# Side-chain preferences of a nanobody against a Myxococcota response regulator

The target is a response regulator from Myxococcota, possibly a single domain of it: MRILVVEDQDSIRKMIEALVQARGYSVTAVANGAKAIDVATTDPPKLVLLDLMLPGQYDGFEVCRRLRADPTTRSIPVIIISALDDPDSRAKATDAGANAYYTKPFSPIALLKEIERQVGAG

The starting binder is a nanobody (VHH): QVQLVESGGGLVQSGDSLRLSCTASGRISRIKIMGWYRQAPGKRRELVADIINEDMTMYADSVKGRFTISRDNTKDTVYLQMNSLKPEDTAVYYCNAINIGLLEEYWGKGTQVTVSS

A model of the two together, with the target as the first chain:
Amino acid sequence: MRILVVEDQDSIRKMIEALVQARGYSVTAVANGAKAIDVATTDPPKLVLLDLMLPGQYDGFEVCRRLRADPTTRSIPVIIISALDDPDSRAKATDAGANAYYTKPFSPIALLKEIERQVGAG
Amino acid sequence: QVQLVESGGGLVQSGDSLRLSCTASGRISRIKIMGWYRQAPGKRRELVADIINEDMTMYADSVKGRFTISRDNTKDTVYLQMNSLKPEDTAVYYCNAINIGLLEEYWGKGTQVTVSS
Repeated sequence: MRILVVEDQDSIRKMIEALVQARGYSVTAVANGAKAIDVATTDPPKLVLLDLMLPGQYDGFEVCRRLRADPTTRSIPVIIISALDDPDSRAKATDAGANAYYTKPFSPIALLKEIERQVGAG
Repeated sequence: QVQLVESGGGLVQSGDSLRLSCTASGRISRIKIMGWYRQAPGKRRELVADIINEDMTMYADSVKGRFTISRDNTKDTVYLQMNSLKPEDTAVYYCNAINIGLLEEYWGKGTQVTVSS
């Protein structure tokens, strides 16, 4: 099973990769939204871990909206991991189609349990 | 069957340093993640820092540059070096360990850190 990690900060990206790989998942990690959309449509992952604050043309909200708009990626679970913790950001993420939202710094075990739940659900 | 024992807490003045330690015992061979959480009165328990293996670390923004987490796997011990302490760092600090294979976590009883102005 392959998980797509979208995170521009190197240290956080490497941490998430290590957590996910330790559970036996394959990982593709990208640092921007345009690359995230390209990878997701070319080789659909089982799940996406998505930062909202991304450099370049597409922030995480737009990435999530575009994944939901495309039939090949529409059903892929999206878990948000973000420094933004205000209610408006959470509401925007839900409206964009995100399945769950975790604030940085995140609990490693809580994140791993959510990944397992989303992958198991289907 | 995994026990975590914290030490090193205490009362200090603003600007001082403290070093917390946490030693794991029991069935510890599969513990890949250790870390520190804190809980101030009236607040939720929050992640302060964690470490995967010996070198991949994550910190709360409020402690970056002041706190350093490190781990000595030969002693099954994790440390938190806390420099430039502030009154807002006052909390009970809890050691945490995670068995990734079983998706189980373990907690210490906590150690009080109090920083007076």

All structures and binding changes described here are computed predictions, not experimental observations. Numbering is sequential along each chain and follows no antibody scheme, and residues belong to the binder unless assigned to the target.

The site is largely helical. One stretch of the target presents M15, A18, L19 and A22, flanked by S11, K14 and R23. Another presents target P108, I109, L112 and K113, preceded by the loop residues P105 and F106. In the starting binder, CDR2 gathers around target M15, I33 of CDR1 meets target L19 and P108, and CDR3 extends from target A22 and R23 to the second stretch. Framework L47 rests on target P105.

Each variant is made from, and compared with, the template, meaning the best design so far.

## The target loop and the neighboring helices

Following M58R, the binder is predicted to bind the target more strongly. In CDR2, M58 lies against target M15, P105 and F106. Arginine keeps the contact with target M15, reaches target P108 and hydrogen-bonds to the backbone of target F106. Its long stem probably preserves nonpolar packing while its tip satisfies a backbone carbonyl. This variant becomes the template.

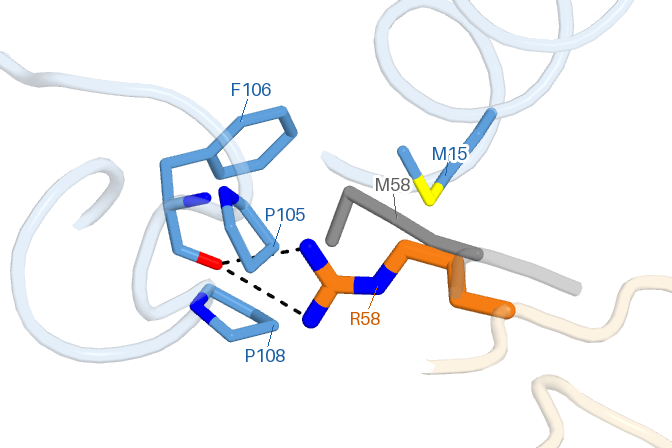
M58R beside target M15, P105, F106 and P108, with the old side chain gray, the new one orange and target residues blue. Dashes in these pictures mark polar contacts in a single prediction; the description keeps to bonds found in a majority of the models.

For L103H, the computed verdict is strongly unfavorable. L103 in CDR3 sits against target R23, I109 and L112, whereas the histidine variant cannot be placed reliably on the target. A polar ring may suit this mostly aliphatic patch poorly, and leucine stays.

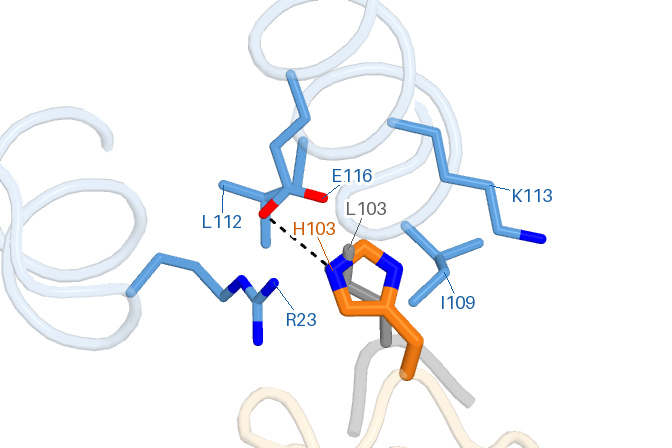
L103H with target R23, I109, L112, K113 and E116.

The binder with I33L+I52L is expected to match the template. Both positions lose target L19, although L33 keeps target P108 and L52 keeps target M15. Elsewhere, I100 picks up target L19 and M56 gains target M15, while R58 leaves target P108. Packing seems merely redistributed, and the pair is not adopted.

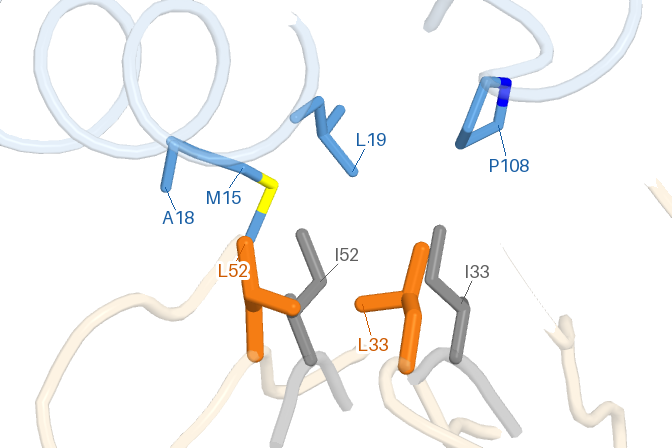
I33L+I52L with target M15, A18, L19 and P108.

Put simply, K32V+I98V+E105I makes the modelled binder stick much less tightly. In CDR3, the shorter V98 retains target I109 but loses target P108, and I105 meets target I109 as glutamate did. Position 32 in CDR1 has no stable contact in either form. Lost packing or the removal of charged side chains could be responsible, but their effects cannot be separated. The template stands.

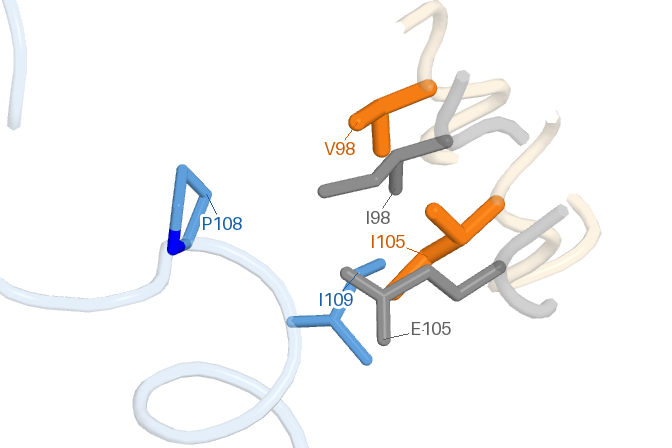
I98V+E105I with target P108 and I109.

## CDR2 and CDR3 along the target helix from K14 to R23

Following I52F+I100S+L102V, predicted binding is weaker. F52 adds target A18 to its contacts, but I33 loses target L19. S100 keeps the backbone hydrogen bond to target R23 while giving up the packing of isoleucine on target A22, R23 and L112, a plausible cost of so small and polar a residue. Position 102 only grazes target R23 either way. None of these replacements is kept.

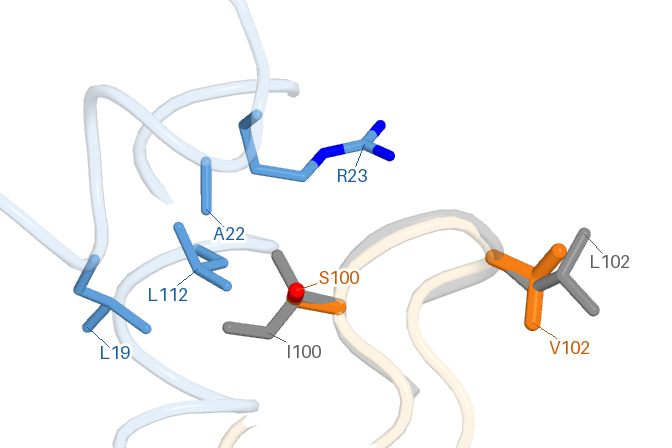
I100S+L102V with target L19, A22, R23 and L112.

For D55G, the predicted verdict is neutral. Neither aspartate nor glycine at this CDR2 position makes lasting contact with the target, which fits the lack of effect. The template retains D55.

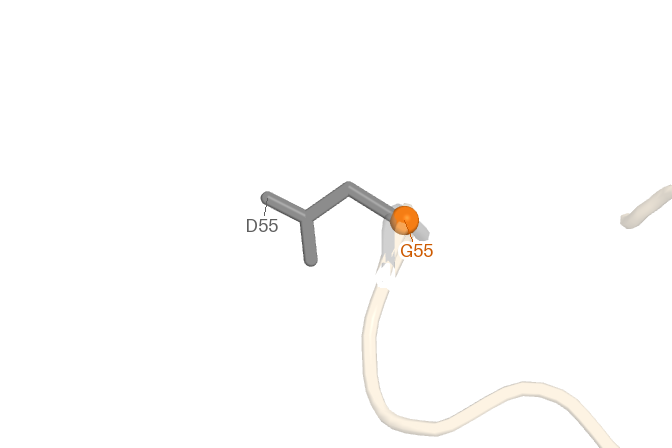
D55G, with no target residue near enough to be drawn.

The binder with R58K+I98V+G101V is predicted to fall far short of the template. It has no dependable bound arrangement, so its contacts cannot be read. In the template, R58 bonds to the backbone of target F106, I98 covers target P108 and I109, and the G101 backbone bonds to target R23. Disturbing any of these could matter, and the variant is set aside.

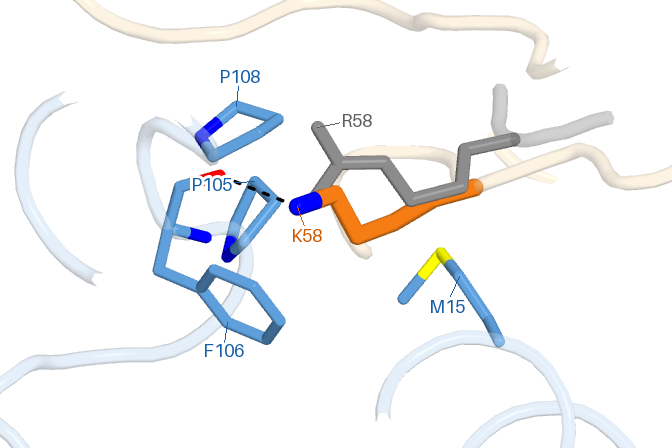
R58K with target M15, P105, F106 and P108.

In short, N53S+G101L makes the binder hold the target more tightly in the prediction. Position 53 in CDR2 has no steady contact before or after, and L101 keeps the backbone hydrogen bond to target R23. The differences appear elsewhere: D55 forms a salt bridge with target K14 and M56 gains target K14 and M15, while R58 loses target P108. The benefit may come indirectly from how the loops settle, and neither replacement can be credited alone. Both enter the template.

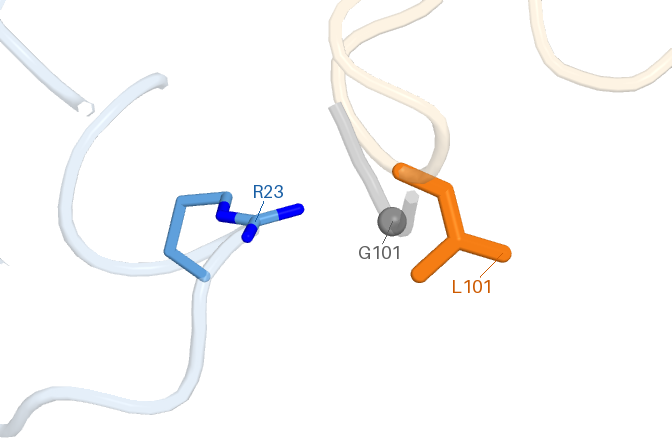
G101L with target R23.

## The nonpolar surface between target M15 and P108

Following D50W+I100L+E104D, the binder is expected to bind far more weakly. D50 in CDR2 only brushes target M15, whereas tryptophan spreads over target M15, L19, F106 and P108. Yet the D55 salt bridge disappears, as do the hydrogen bonds from the T57 backbone to target S11 and from R58 to target F106. L100 keeps only its backbone bond, and position 104 stays marginal. Added bulk may pry CDR2 from its polar partners. The template is unchanged.

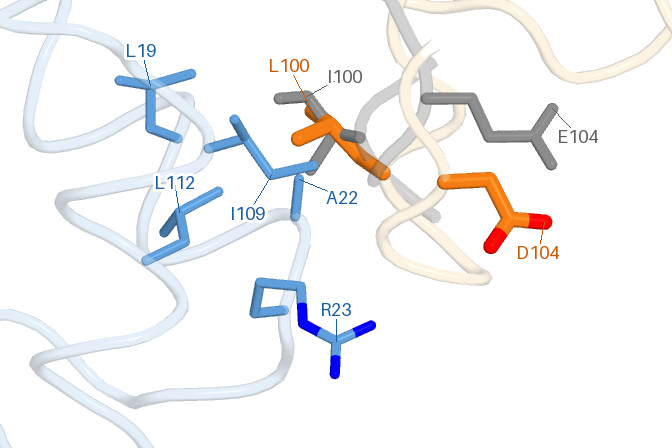
I100L+E104D with target L19, A22, R23, I109 and L112.

For D50L+E104L, the modelled verdict is strongly unfavorable. L50 gains target P108, and position 104 still scarcely reaches target I109. The same polar links from D55, T57 and R58 vanish as with W50. This recurrence suggests that D50 helps organize CDR2 despite its slight contact, although both variants also alter E104. Both acidic residues stay.

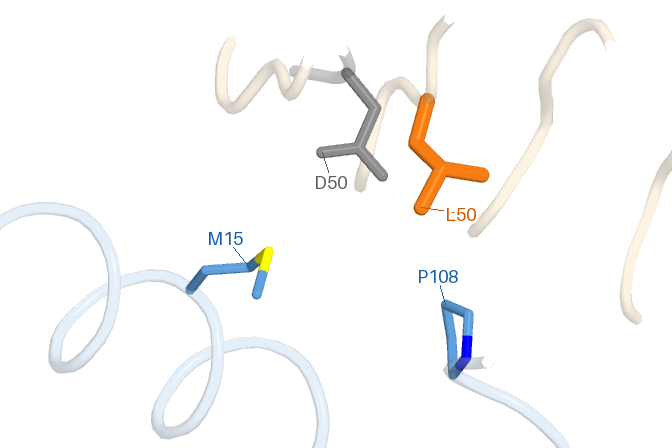
D50L with target M15 and P108.

The binder with I33L+I52L+I98P is computed to be about level with the template. L52 loses target L19 and P98 loses target P108, but L33 now packs against both, and against target M15, where I33 only skimmed target P108. Leucine at 33 may therefore cover for its neighbors. The combination is not carried forward.

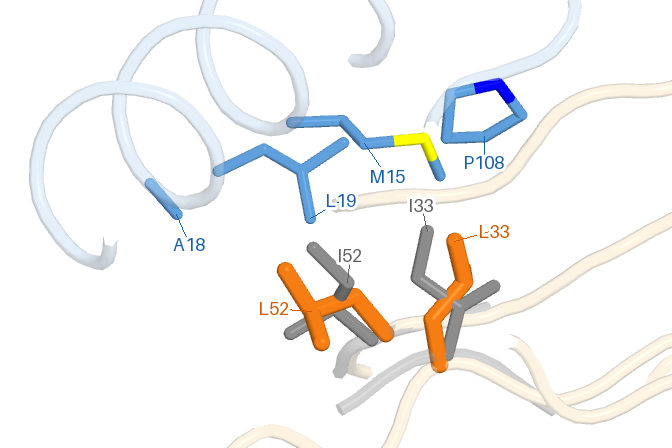
I33L+I52L with target M15, A18, L19 and P108.

Put simply, I98W is predicted to loosen the binder's hold greatly. Tryptophan touches target P108 and I109 just as isoleucine does, so the contacts do not explain the loss. The large, rigid ring may simply fit this space badly. I98 remains.

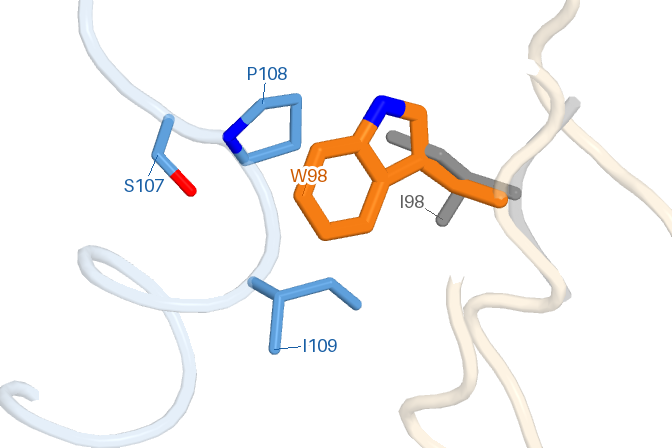
I98W with target S107, P108 and I109.

Following I52G+L101N, computed binding is much weaker. Glycine gives up the packing of I52 on target M15 and L19, and the binder shifts on the target. D55, M56 and T57 lose target K14, A18 and S11, respectively. Because N101 keeps the backbone bond to target R23, the missing side chain at 52 is the likelier cause, though it is not tested alone. The template stands.

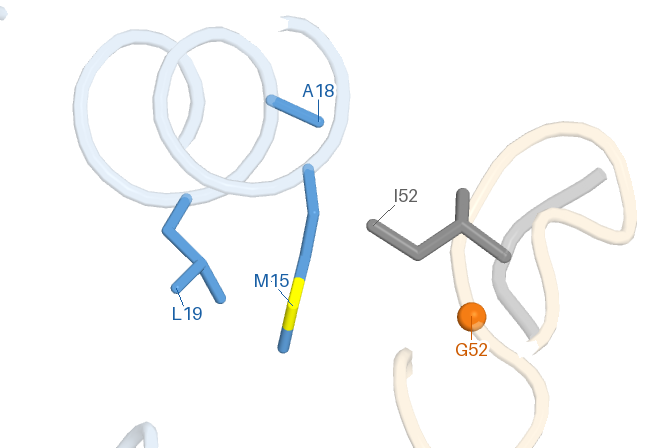
I52G with target M15, A18 and L19.

For I51L+I52S, the predicted verdict is unfavorable. Position 51 loses its faint touch on target M15, and S52 no longer engages target M15 or L19. The same contacts of D55, M56 and T57 disappear as with G52, suggesting that a nonpolar side chain at 52 helps seat the rest of CDR2. Neither replacement is retained.

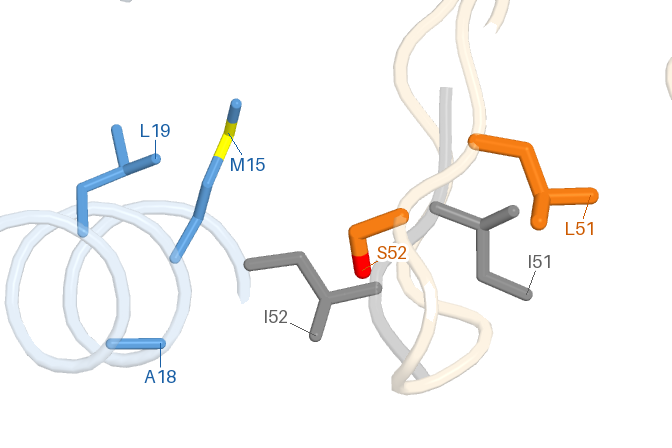
I51L+I52S with target M15, A18 and L19.

## The CDRs across both helical stretches

The binder with I33T+I98T+L103N is expected to underperform the template by a wide margin. No reliable complex emerges for it. Polar residues replace I33 near target P108, I98 on target P108 and I109, and L103 on target R23, L112 and K113. Burying polar groups without partners is costly, which may account for the result, and the variant is dropped.

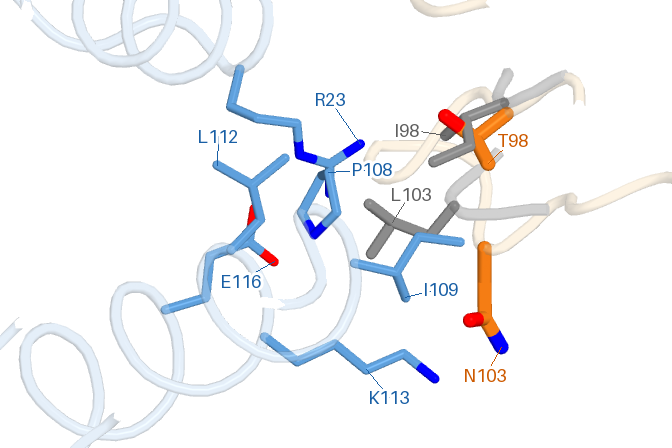
I98T+L103N, laid onto the template's pose, with target R23, P108, I109, L112, K113 and E116.

In short, K32W+I33L+M56V makes the modelled binder stick more tightly. L33 packs against target M15 and P108, where isoleucine made only glancing contact. W32 has no stable partner, and V56 keeps target M15 but releases target K14 and A18. The D55 salt bridge, the T57 bond to target S11 and the I100 contact with target L112 also go, so these appear dispensable. L33 may contribute, but earlier variants containing it are neutral, and the gain can be assigned only to the set. All three replacements join the template.

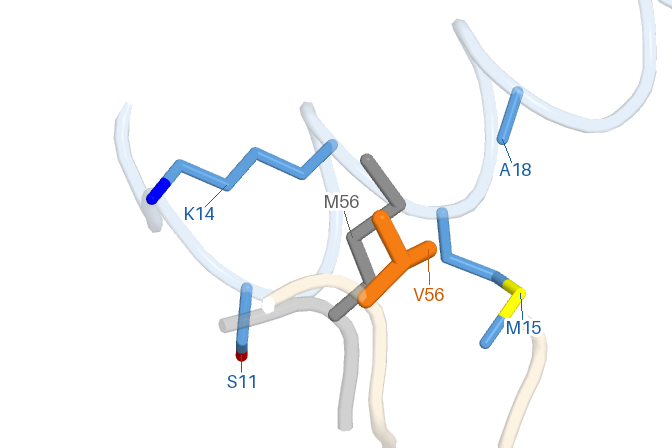
M56V with target S11, K14, M15 and A18.

Following R58K+L101I, the binder is predicted to bind much more weakly. K58 still lies on target M15 but lacks the hydrogen bond to the backbone of target F106, while I101 preserves the backbone bond to target R23. Positive charge alone seems unable to replace the reach and geometry of arginine, although a β-branched residue at 101 could also strain CDR3. R58 and L101 stay.

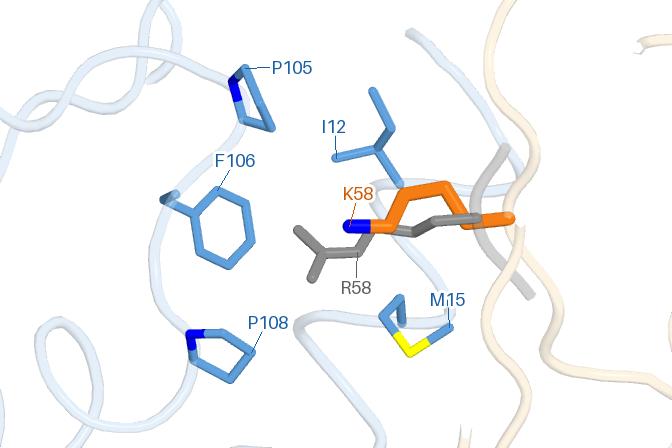
R58K with target I12, M15, P105, F106 and P108.

For V56P+L103I, the computed verdict is unfavorable. P56 loses target M15. I103 keeps target R23, I109 and L112 and adds target K113, while I100 regains target L112. The loss in CDR2, or the backbone constraint of proline, may outweigh these gains, but isoleucine could also fit less well than leucine. The template is unchanged.

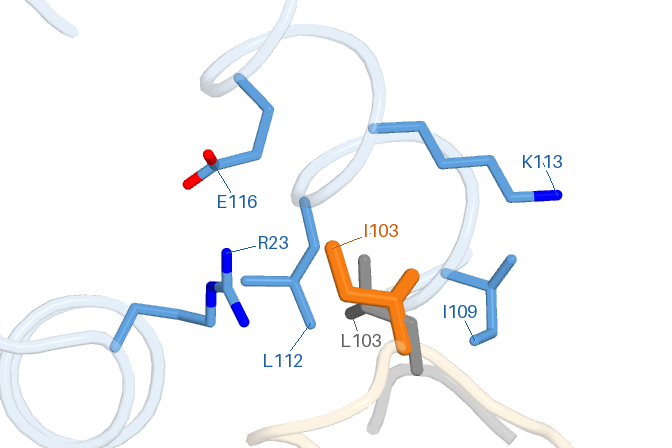
L103I with target R23, I109, L112, K113 and E116.

The binder with I52V+I100L+E104V is predicted to match the template. V52 keeps target M15 and A18 but loses target L19. L100 retains target L19 and A22, and its backbone still bonds to target R23 although it no longer packs there. Position 104 remains peripheral, and V56 gains target K14. These aliphatic replacements seem tolerated together, but they are not adopted.

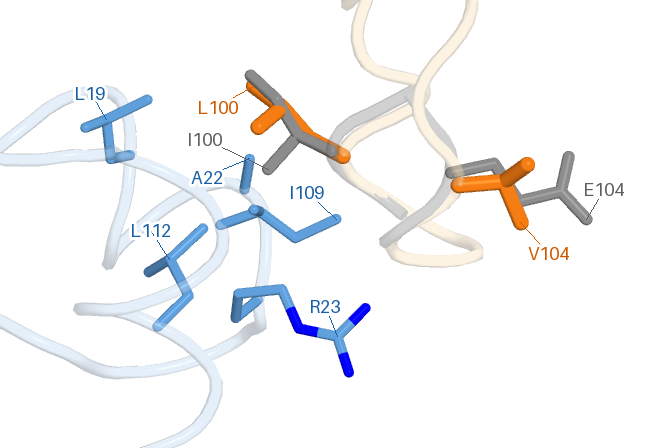
I100L+E104V with target L19, A22, R23, I109 and L112.

## The interface as a whole

The best design carries K32W+I33L+N53S+M56V+M58R+G101L. Its interface is modelled with confidence, and it is predicted to bind far more strongly than the starting nanobody.

Its sequence is: QVQLVESGGGLVQSGDSLRLSCTASGRISRIWLMGWYRQAPGKRRELVADIISEDVTRYADSVKGRFTISRDNTKDTVYLQMNSLKPEDTAVYYCNAINILLLEEYWGKGTQVTVSS

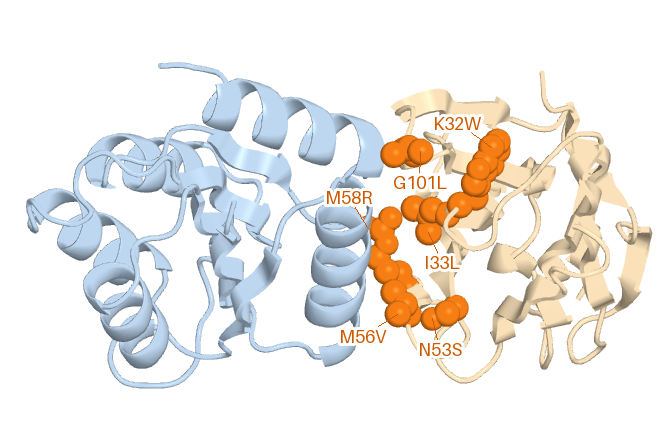
The final complex, with the target pale blue, the binder pale orange and side chains that differ from the start as orange spheres.

The predictions favor medium-sized aliphatic side chains over the nonpolar face of this target. L33, I52 and V56 together cover target M15, A18 and L19, while I98 covers target P108 and I109. I100 and L103 both pack against target R23 and extend the coverage to target A22 and L112. L47 and E105 complete the surface at target P105 and I109. Leucine or valine at 52 and leucine at 100 are tolerated in some combinations.

The favored polar contacts involve backbone atoms. Arginine at 58, the only replacement with a predicted benefit shown in isolation, bonds to the backbone of target F106, and the binder's backbone at 100 and 101 bonds to target R23.

The predictions argue directly against tryptophan at 98 and histidine at 103. Less certainly, because the evidence comes from combined replacements, they disfavor lysine at 58, hydrophobic residues in place of D50, glycine or serine at 52, proline at 56, and small polar residues at 98, 100 or 103. Throughout, the shape and chemistry of a side chain appear to matter more for predicted binding than how much of the target it touches.